# Redesigning a minibinder against a nucleotidyltransferase domain protein

Our target is a nucleotidyltransferase domain protein from Methanomassiliicoccaceae.

Target sequence: MPSAKKKIYSIGELKEIVAPVAERYGVAKVYLFGSVARGDYDENSDYDFCIEPGRIQDLLALSGFFQDLRYAVGREIDLVDTKSLKPDFLNAVLSEGVIVYEE

Starting binder sequence: MSEEFKKLFKEFLDFADNHFKFFKEERVEKIDEKSRREYISNLIIYFKSYLKSPERYKIPASEIKNIISALEKLKQ

Here is the predicted structure of the unmutated complex.
Amino acid sequence: MPSAKKKIYSIGELKEIVAPVAERYGVAKVYLFGSVARGDYDENSDYDFCIEPGRIQDLLALSGFFQDLRYAVGREIDLVDTKSLKPDFLNAVLSEGVIVYEE
Amino acid sequence: MSEEFKKLFKEFLDFADNHFKFFKEERVEKIDEKSRREYISNLIIYFKSYLKSPERYKIPASEIKNIISALEKLKQ
């Protein structure tokens, strides 16, 4: 088998996996969006996460959180924060995204 | 360095300053060289994800590409 990528977790499993990482870094909220949140993902899909950073306030902390979350879910991820998104897409994440962690 | 690069590097610093305080992170200077290189490598991966769907983000793709190029120069 050529791939070492873990299977896509269910929303409930993701909540359990994300919580200890988000707590460690003091993240205020984590949204899941994109294909996994919609349920139209495949075996090659990445997770799309958007965060309200909370206590993450520098690039060292962001880099650590990104690395730890990637390893925890066992797949590549896309990670963005609410401040980096254009208003239309931010509104879509806030209205249609699935909250997988909230402090 | 060119005036265009100086402008894009300043925009990277302003982006980092507004969101992540990249060049004001005093703790980066206190960690060892191997950890600093890993930190920079993870940031390169992080910014590359913006390029998958650049229409979603406030920063234009061309500026993200220049930020990535600057980070790659900092990585040894």

Every structure and binding outcome here is a computed prediction, not a measurement.

## 1. Y to F at position 39

We begin in the binder's second helix, where Y39 rests against target L59, L60 and S63 and hydrogen bonds with the L60 backbone and S63. Removing its hydroxyl is predicted to boost binding, so this mutant becomes the parent sequence, the one we build on. F39 keeps those neighbors without the hydrogen bonds. A purely nonpolar ring probably suits the leucines better.

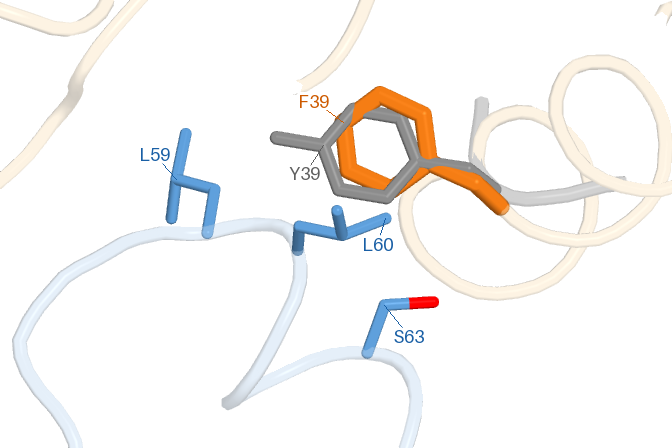
Y (gray) to F (orange) at position 39, with target L59, L60 and S63 in blue. Only one of the repeated predictions is pictured each time, with dashes for its possible hydrogen bonds; only those that persist from model to model count as bonds in the text.

## 2. N to L at position 42

One turn along, binder N42 hydrogen bonds to target Q67 and R70. Leucine here is predicted to be neutral, and we keep asparagine. L42 lies against target S63 and Q67, so the new packing may offset the lost polar contacts.

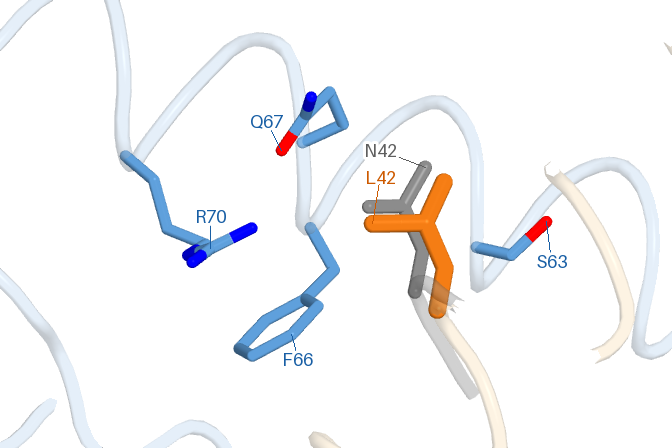
N to L at position 42, beside target S63, F66, Q67 and R70.

## 3. E to R at position 55

Now we reverse a charge in a binder loop, where E55 only grazes target K86. Predicted binding stays about level, and the parent sequence stands. R55 is just as peripheral, which likely explains why its charge matters so little.

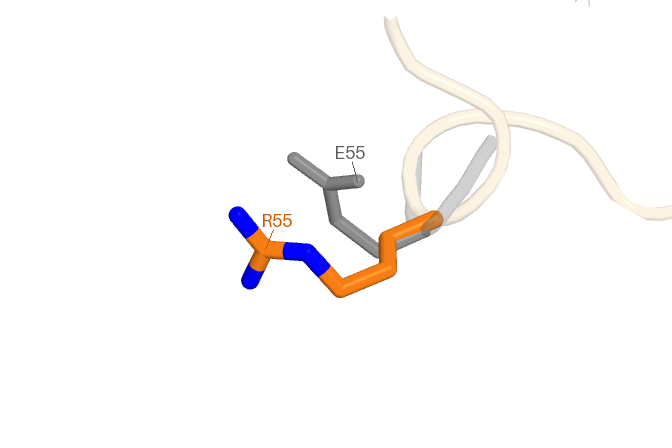
E to R at position 55, with no target residue close enough to draw.

## 4. Y to H at position 46

Back in the second helix, binder Y46 nestles against target L62, F66 and L79. Histidine is predicted to diminish binding, so tyrosine stays. H46 still meets L62 and L79 and adds a hydrogen bond to the L79 backbone, but it loses F66. The smaller, more polar ring seems to cover this hydrophobic patch less well.

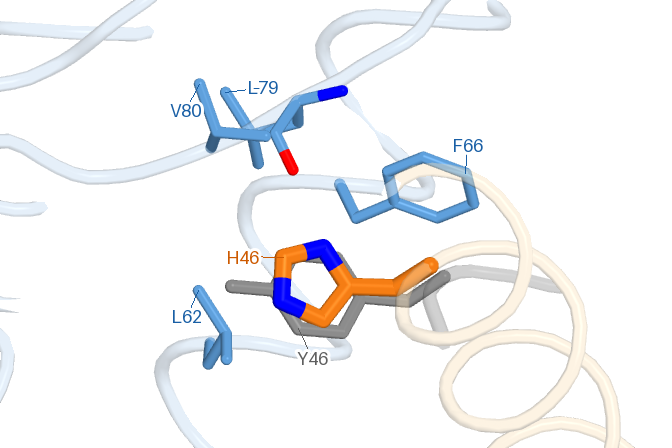
Y to H at position 46, among target L62, F66, L79 and V80.

## 5. A to L at position 16

In the binder's first helix, A16 hardly reaches target L59. What does a larger side chain do? The change is predicted to be neutral, and we leave it behind. L16 does settle against L59, and binder F23 gains contact with target L62, but apparently this extra packing adds little.

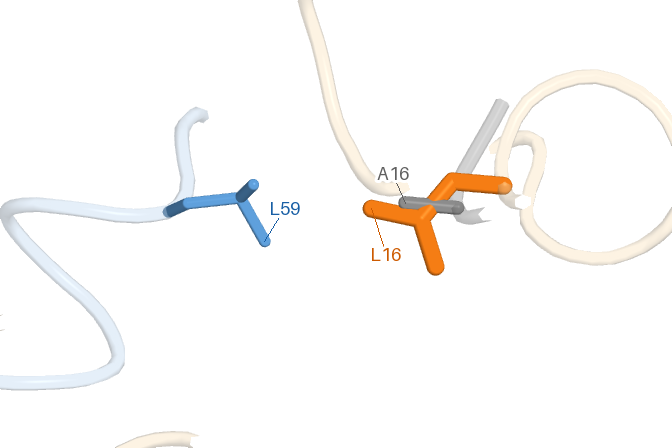
A to L at position 16, next to target L59.

## 6. F to L at position 23 and Y to S at position 46

This mutant changes two of the binder's aromatics: loop residue F23, which touches target L59, and helical Y46, which touches target L62, F66 and L79. Together the changes are predicted to be strongly deleterious, and neither is kept. No reliable bound arrangement emerges, so we cannot inspect new contacts. Losing both rings plausibly removes too much hydrophobic surface, though this mutant cannot divide the blame.

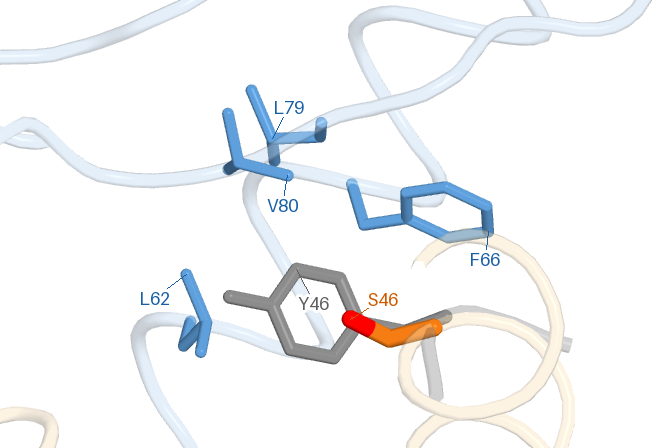
Y to S at position 46, with target L62, F66, L79 and V80.

## 7. K to N at position 52

Late in the second helix, binder K52 forms salt bridges with target D46 and D78. Asparagine is predicted to leave binding essentially unchanged, so lysine remains. N52 makes only glancing contact with those acids, while binder R56 picks up a salt bridge to target D48. That may compensate, or the lysine's bridges may simply be worth little.

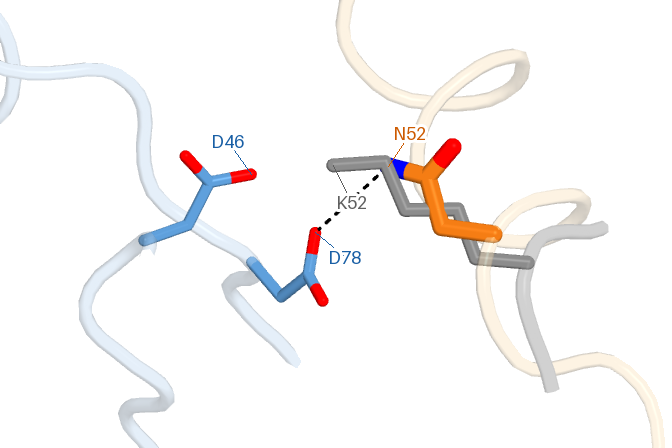
K to N at position 52, near target D46 and D78.

## 8. L to M at position 43

Binder L43, in the same helix, sits against target L59 and S63. Methionine is predicted to be beneficial, and it joins the parent sequence. M43 touches the same residues, while binder N42 gains a hydrogen bond to S63 and binder Y50 loses its packing with target S84. Perhaps the flexible, unbranched chain fits more comfortably, but the contacts alone do not settle it.

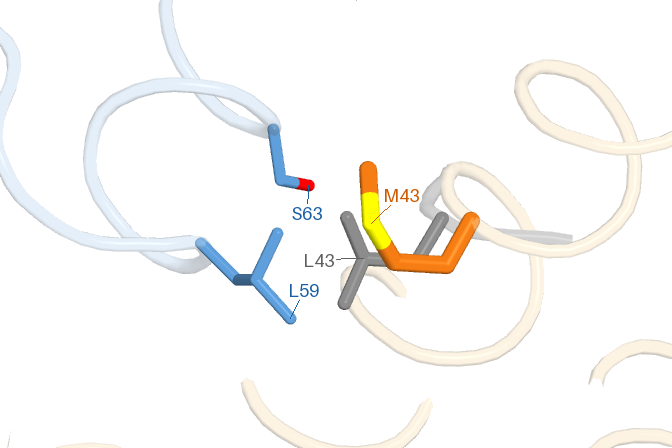
L to M at position 43, against target L59 and S63.

## 9. Y to R at position 46

We return to binder Y46 and its target neighbors L62, F66 and L79. Arginine is predicted to diminish binding sharply, and we discard it. R46 reaches L62 and F66, but trades packing against L79 for a hydrogen bond to its backbone. Binder K52 also loses its salt bridge to target D78. A charge in this oily patch is probably costly, and, as with histidine, the hydrogen bond appears insufficient to replace tyrosine's ring.

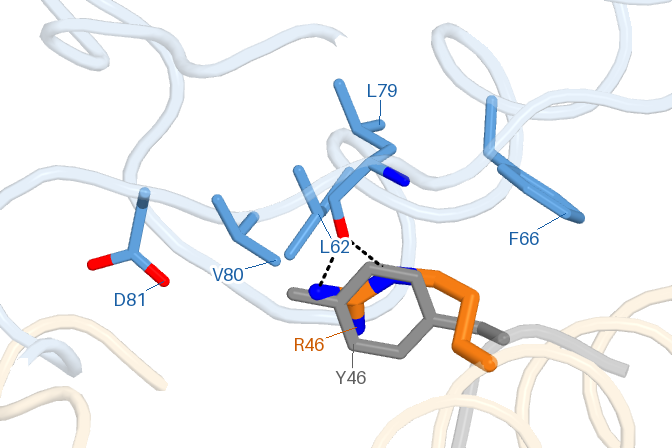
Y to R at position 46, with target L62, F66, L79, V80 and D81.

## 10. E to V at position 26 and I to K at position 45

Binder E26 lies in a loop with no lasting target contact, while I45, in the second helix, leans on target F66. The pair of changes is predicted to boost binding, and both go forward.

V26 now meets target L59, and nearby binder F23 gains target I56 and Q57, although binder R27 loses a salt bridge to target D58. K45 lies along target F66 and R70, close to the latter's positive charge. Better loop packing may outweigh that repulsion, but we cannot credit either change alone.

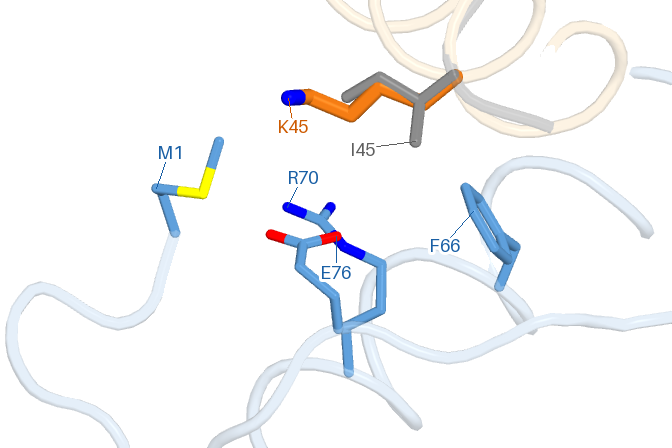
I to K at position 45, with target F66, R70 and E76.

## 11. N to D at position 42 and K to W at position 45

Both changes fall in the second helix. Binder N42 hydrogen bonds to target S63 and Q67, and binder K45 contacts target F66 and R70. This mutant is predicted to be highly deleterious, so the parent sequence stands.

D42 retains the hydrogen bonds, and W45 touches target E76. Both new residues contact F66, while binder Y46 loses it. They may be crowding out the tyrosine, or the new acid may be costly to bury; their effects cannot be separated here.

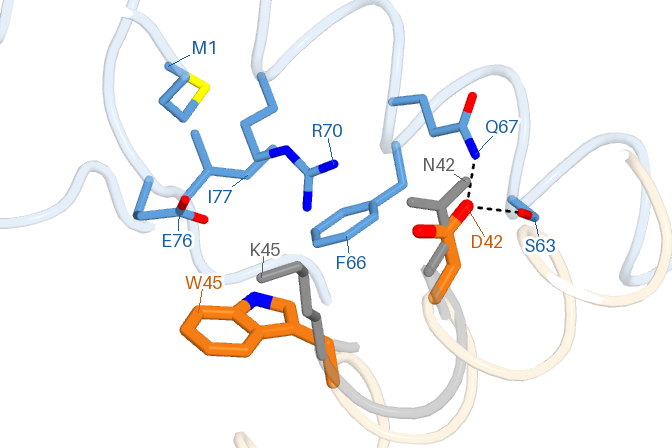
N to D at position 42 and K to W at position 45, with target S63, F66, Q67, R70 and E76.

## 12. F to M at position 20

In the loop after the binder's first helix, F20 contacts target L59. Methionine is predicted to be neutral and is not adopted. M20 only skims target L59, D81 and S84, but binder S49 and Y50 gain contacts along the target strand from L79 to D81. The loss and gains may roughly cancel.

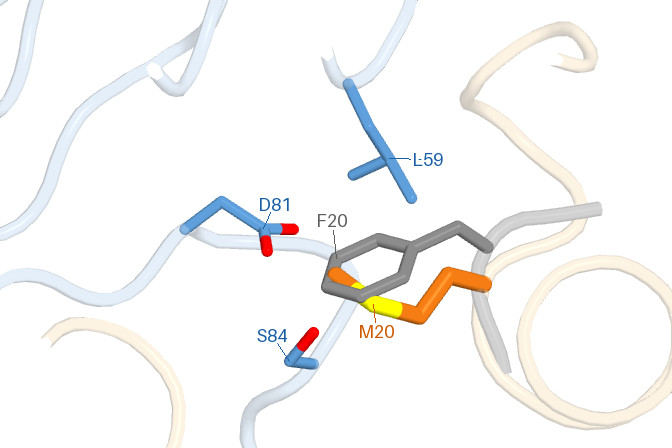
F to M at position 20, near target L59, D81 and S84.

## 13. F to G at position 22

In that same loop, binder F22 rests on target D81 and K83. Removing its side chain is predicted to be beneficial, and we carry glycine forward.

G22 itself merely brushes target Q57. Elsewhere, though, binder S49 hydrogen bonds to the target's L79 backbone, and binder Y50 meets target V80 and hydrogen bonds to S84. Losing the bulky ring, or gaining flexibility, may let the second helix settle against the target's strand.

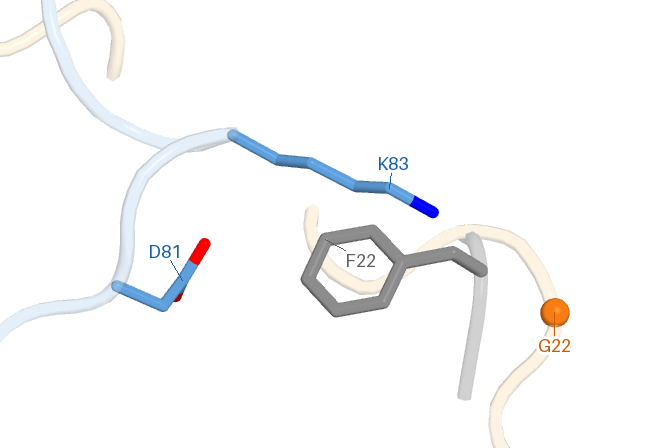
F to G at position 22, beside target D81 and K83.

## 14. S to K at position 49

Binder S49 now fits against target D78 and L79, with that hydrogen bond to the L79 backbone. Lysine at this helical position is predicted to diminish binding, so we retain serine. K49 forms salt bridges with target D46 and D78 but gives up L79 entirely. A small side chain bonded closely to the strand seems worth more than these charge pairs.

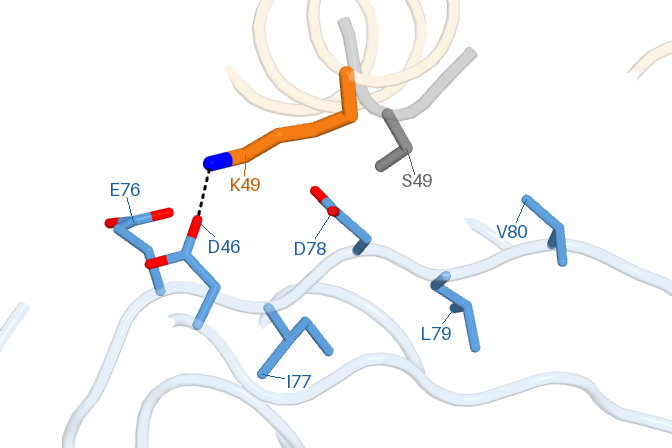
S to K at position 49, with target D46, D78 and L79 among the residues shown.

## 15. N to K at position 18

Binder N18, in the first helix, has no consistent contact with the target. Lysine is predicted to boost binding and enters the parent sequence. K18 has no regular partner on the target either, and binder N42 loses its hydrogen bond to target S63. The contacts do not explain this result. Lysine's greater preference for helices is one possibility.

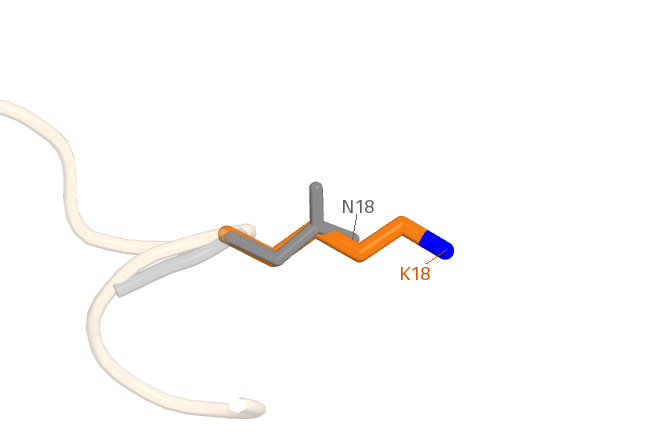
N to K at position 18, with no target residue near enough to show.

## 16. K to M at position 52

We revisit binder K52, whose salt bridges now run to target D48 and D78. Methionine, similar in length but uncharged, is predicted to make little difference, and lysine stays. M52 scarcely reaches D78. Together with the asparagine mutant, this suggests the bridges contribute little, perhaps because water competes well for these charges.

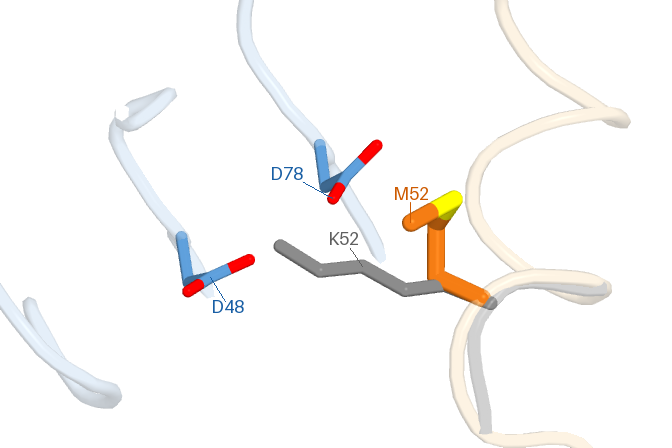
K to M at position 52, near target D48 and D78.

## 17. F to L at position 23

By now, binder loop residue F23 spreads across target P53, I56, Q57, D58 and L59. Leucine, this time on its own, is predicted to be deleterious, and we keep phenylalanine. L23 holds on to Q57, D58 and L59 but loses P53 and I56. The broad ring probably provides reach that leucine lacks.

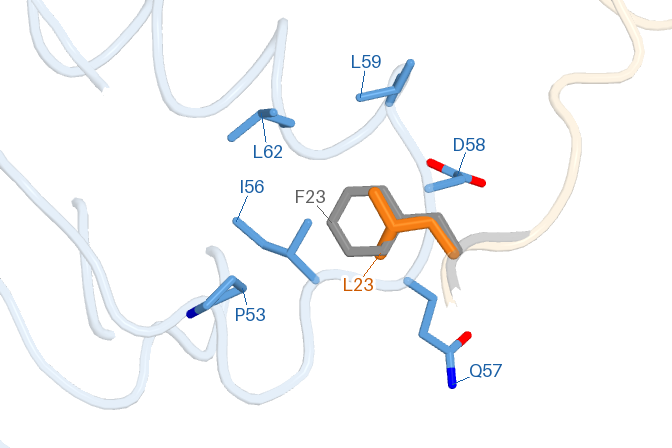
F to L at position 23, with target P53, I56, Q57, D58, L59 and L62.

## The resulting design and what this target wants

Our best design carries N to K at position 18, F to G at position 22, E to V at position 26, Y to F at position 39, L to M at position 43 and I to K at position 45. Together, these changes are predicted to boost binding greatly over the start, and the interface is modelled with confidence.

Final binder sequence: MSEEFKKLFKEFLDFADKHFKGFKEVRVEKIDEKSRREFISNMIKYFKSYLKSPERYKIPASEIKNIISALEKLKQ

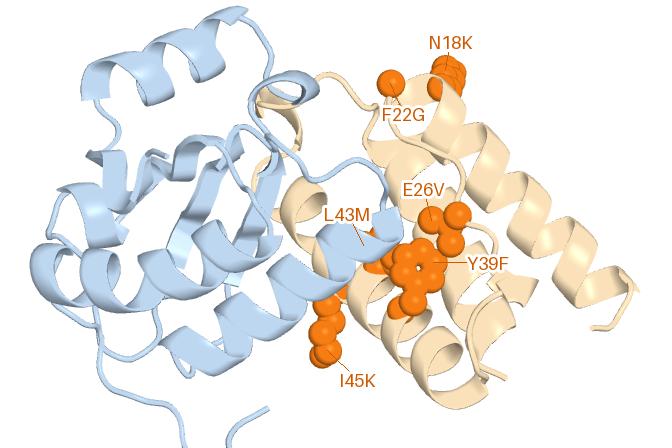
The final complex, with the target in pale blue, the binder in pale orange and side chains that differ from the start as orange spheres.

So what should we take away? The predictions favor covering two hydrophobic areas of the target. Around target L59 and L60, they favor nonpolar binder residues: F39, M43 and possibly V26, which arrives only alongside K45. Binder F23 extends that coverage to target P53 and I56. At target L62, F66 and L79, they favor the large aromatic ring of binder Y46 over every replacement tried.

Along the target's strand, the favored arrangement has a small polar residue, binder S49, bonded to the L79 backbone, with binder Y50 against target V80 and S84 and glycine at binder position 22. Binder R56, Y57 and K58 extend the interface around target S84 to K86, though no mutant tests them. Binder positions 16, 20, 52 and 55 tolerate the changes tried, and position 42 accepts leucine.

The predictions disfavor shrinking the rings at binder positions 23 and 46, placing a positive charge at 46 or 49, and combining D42 with W45. On this surface, they generally reward well-fitted nonpolar packing more than added salt bridges.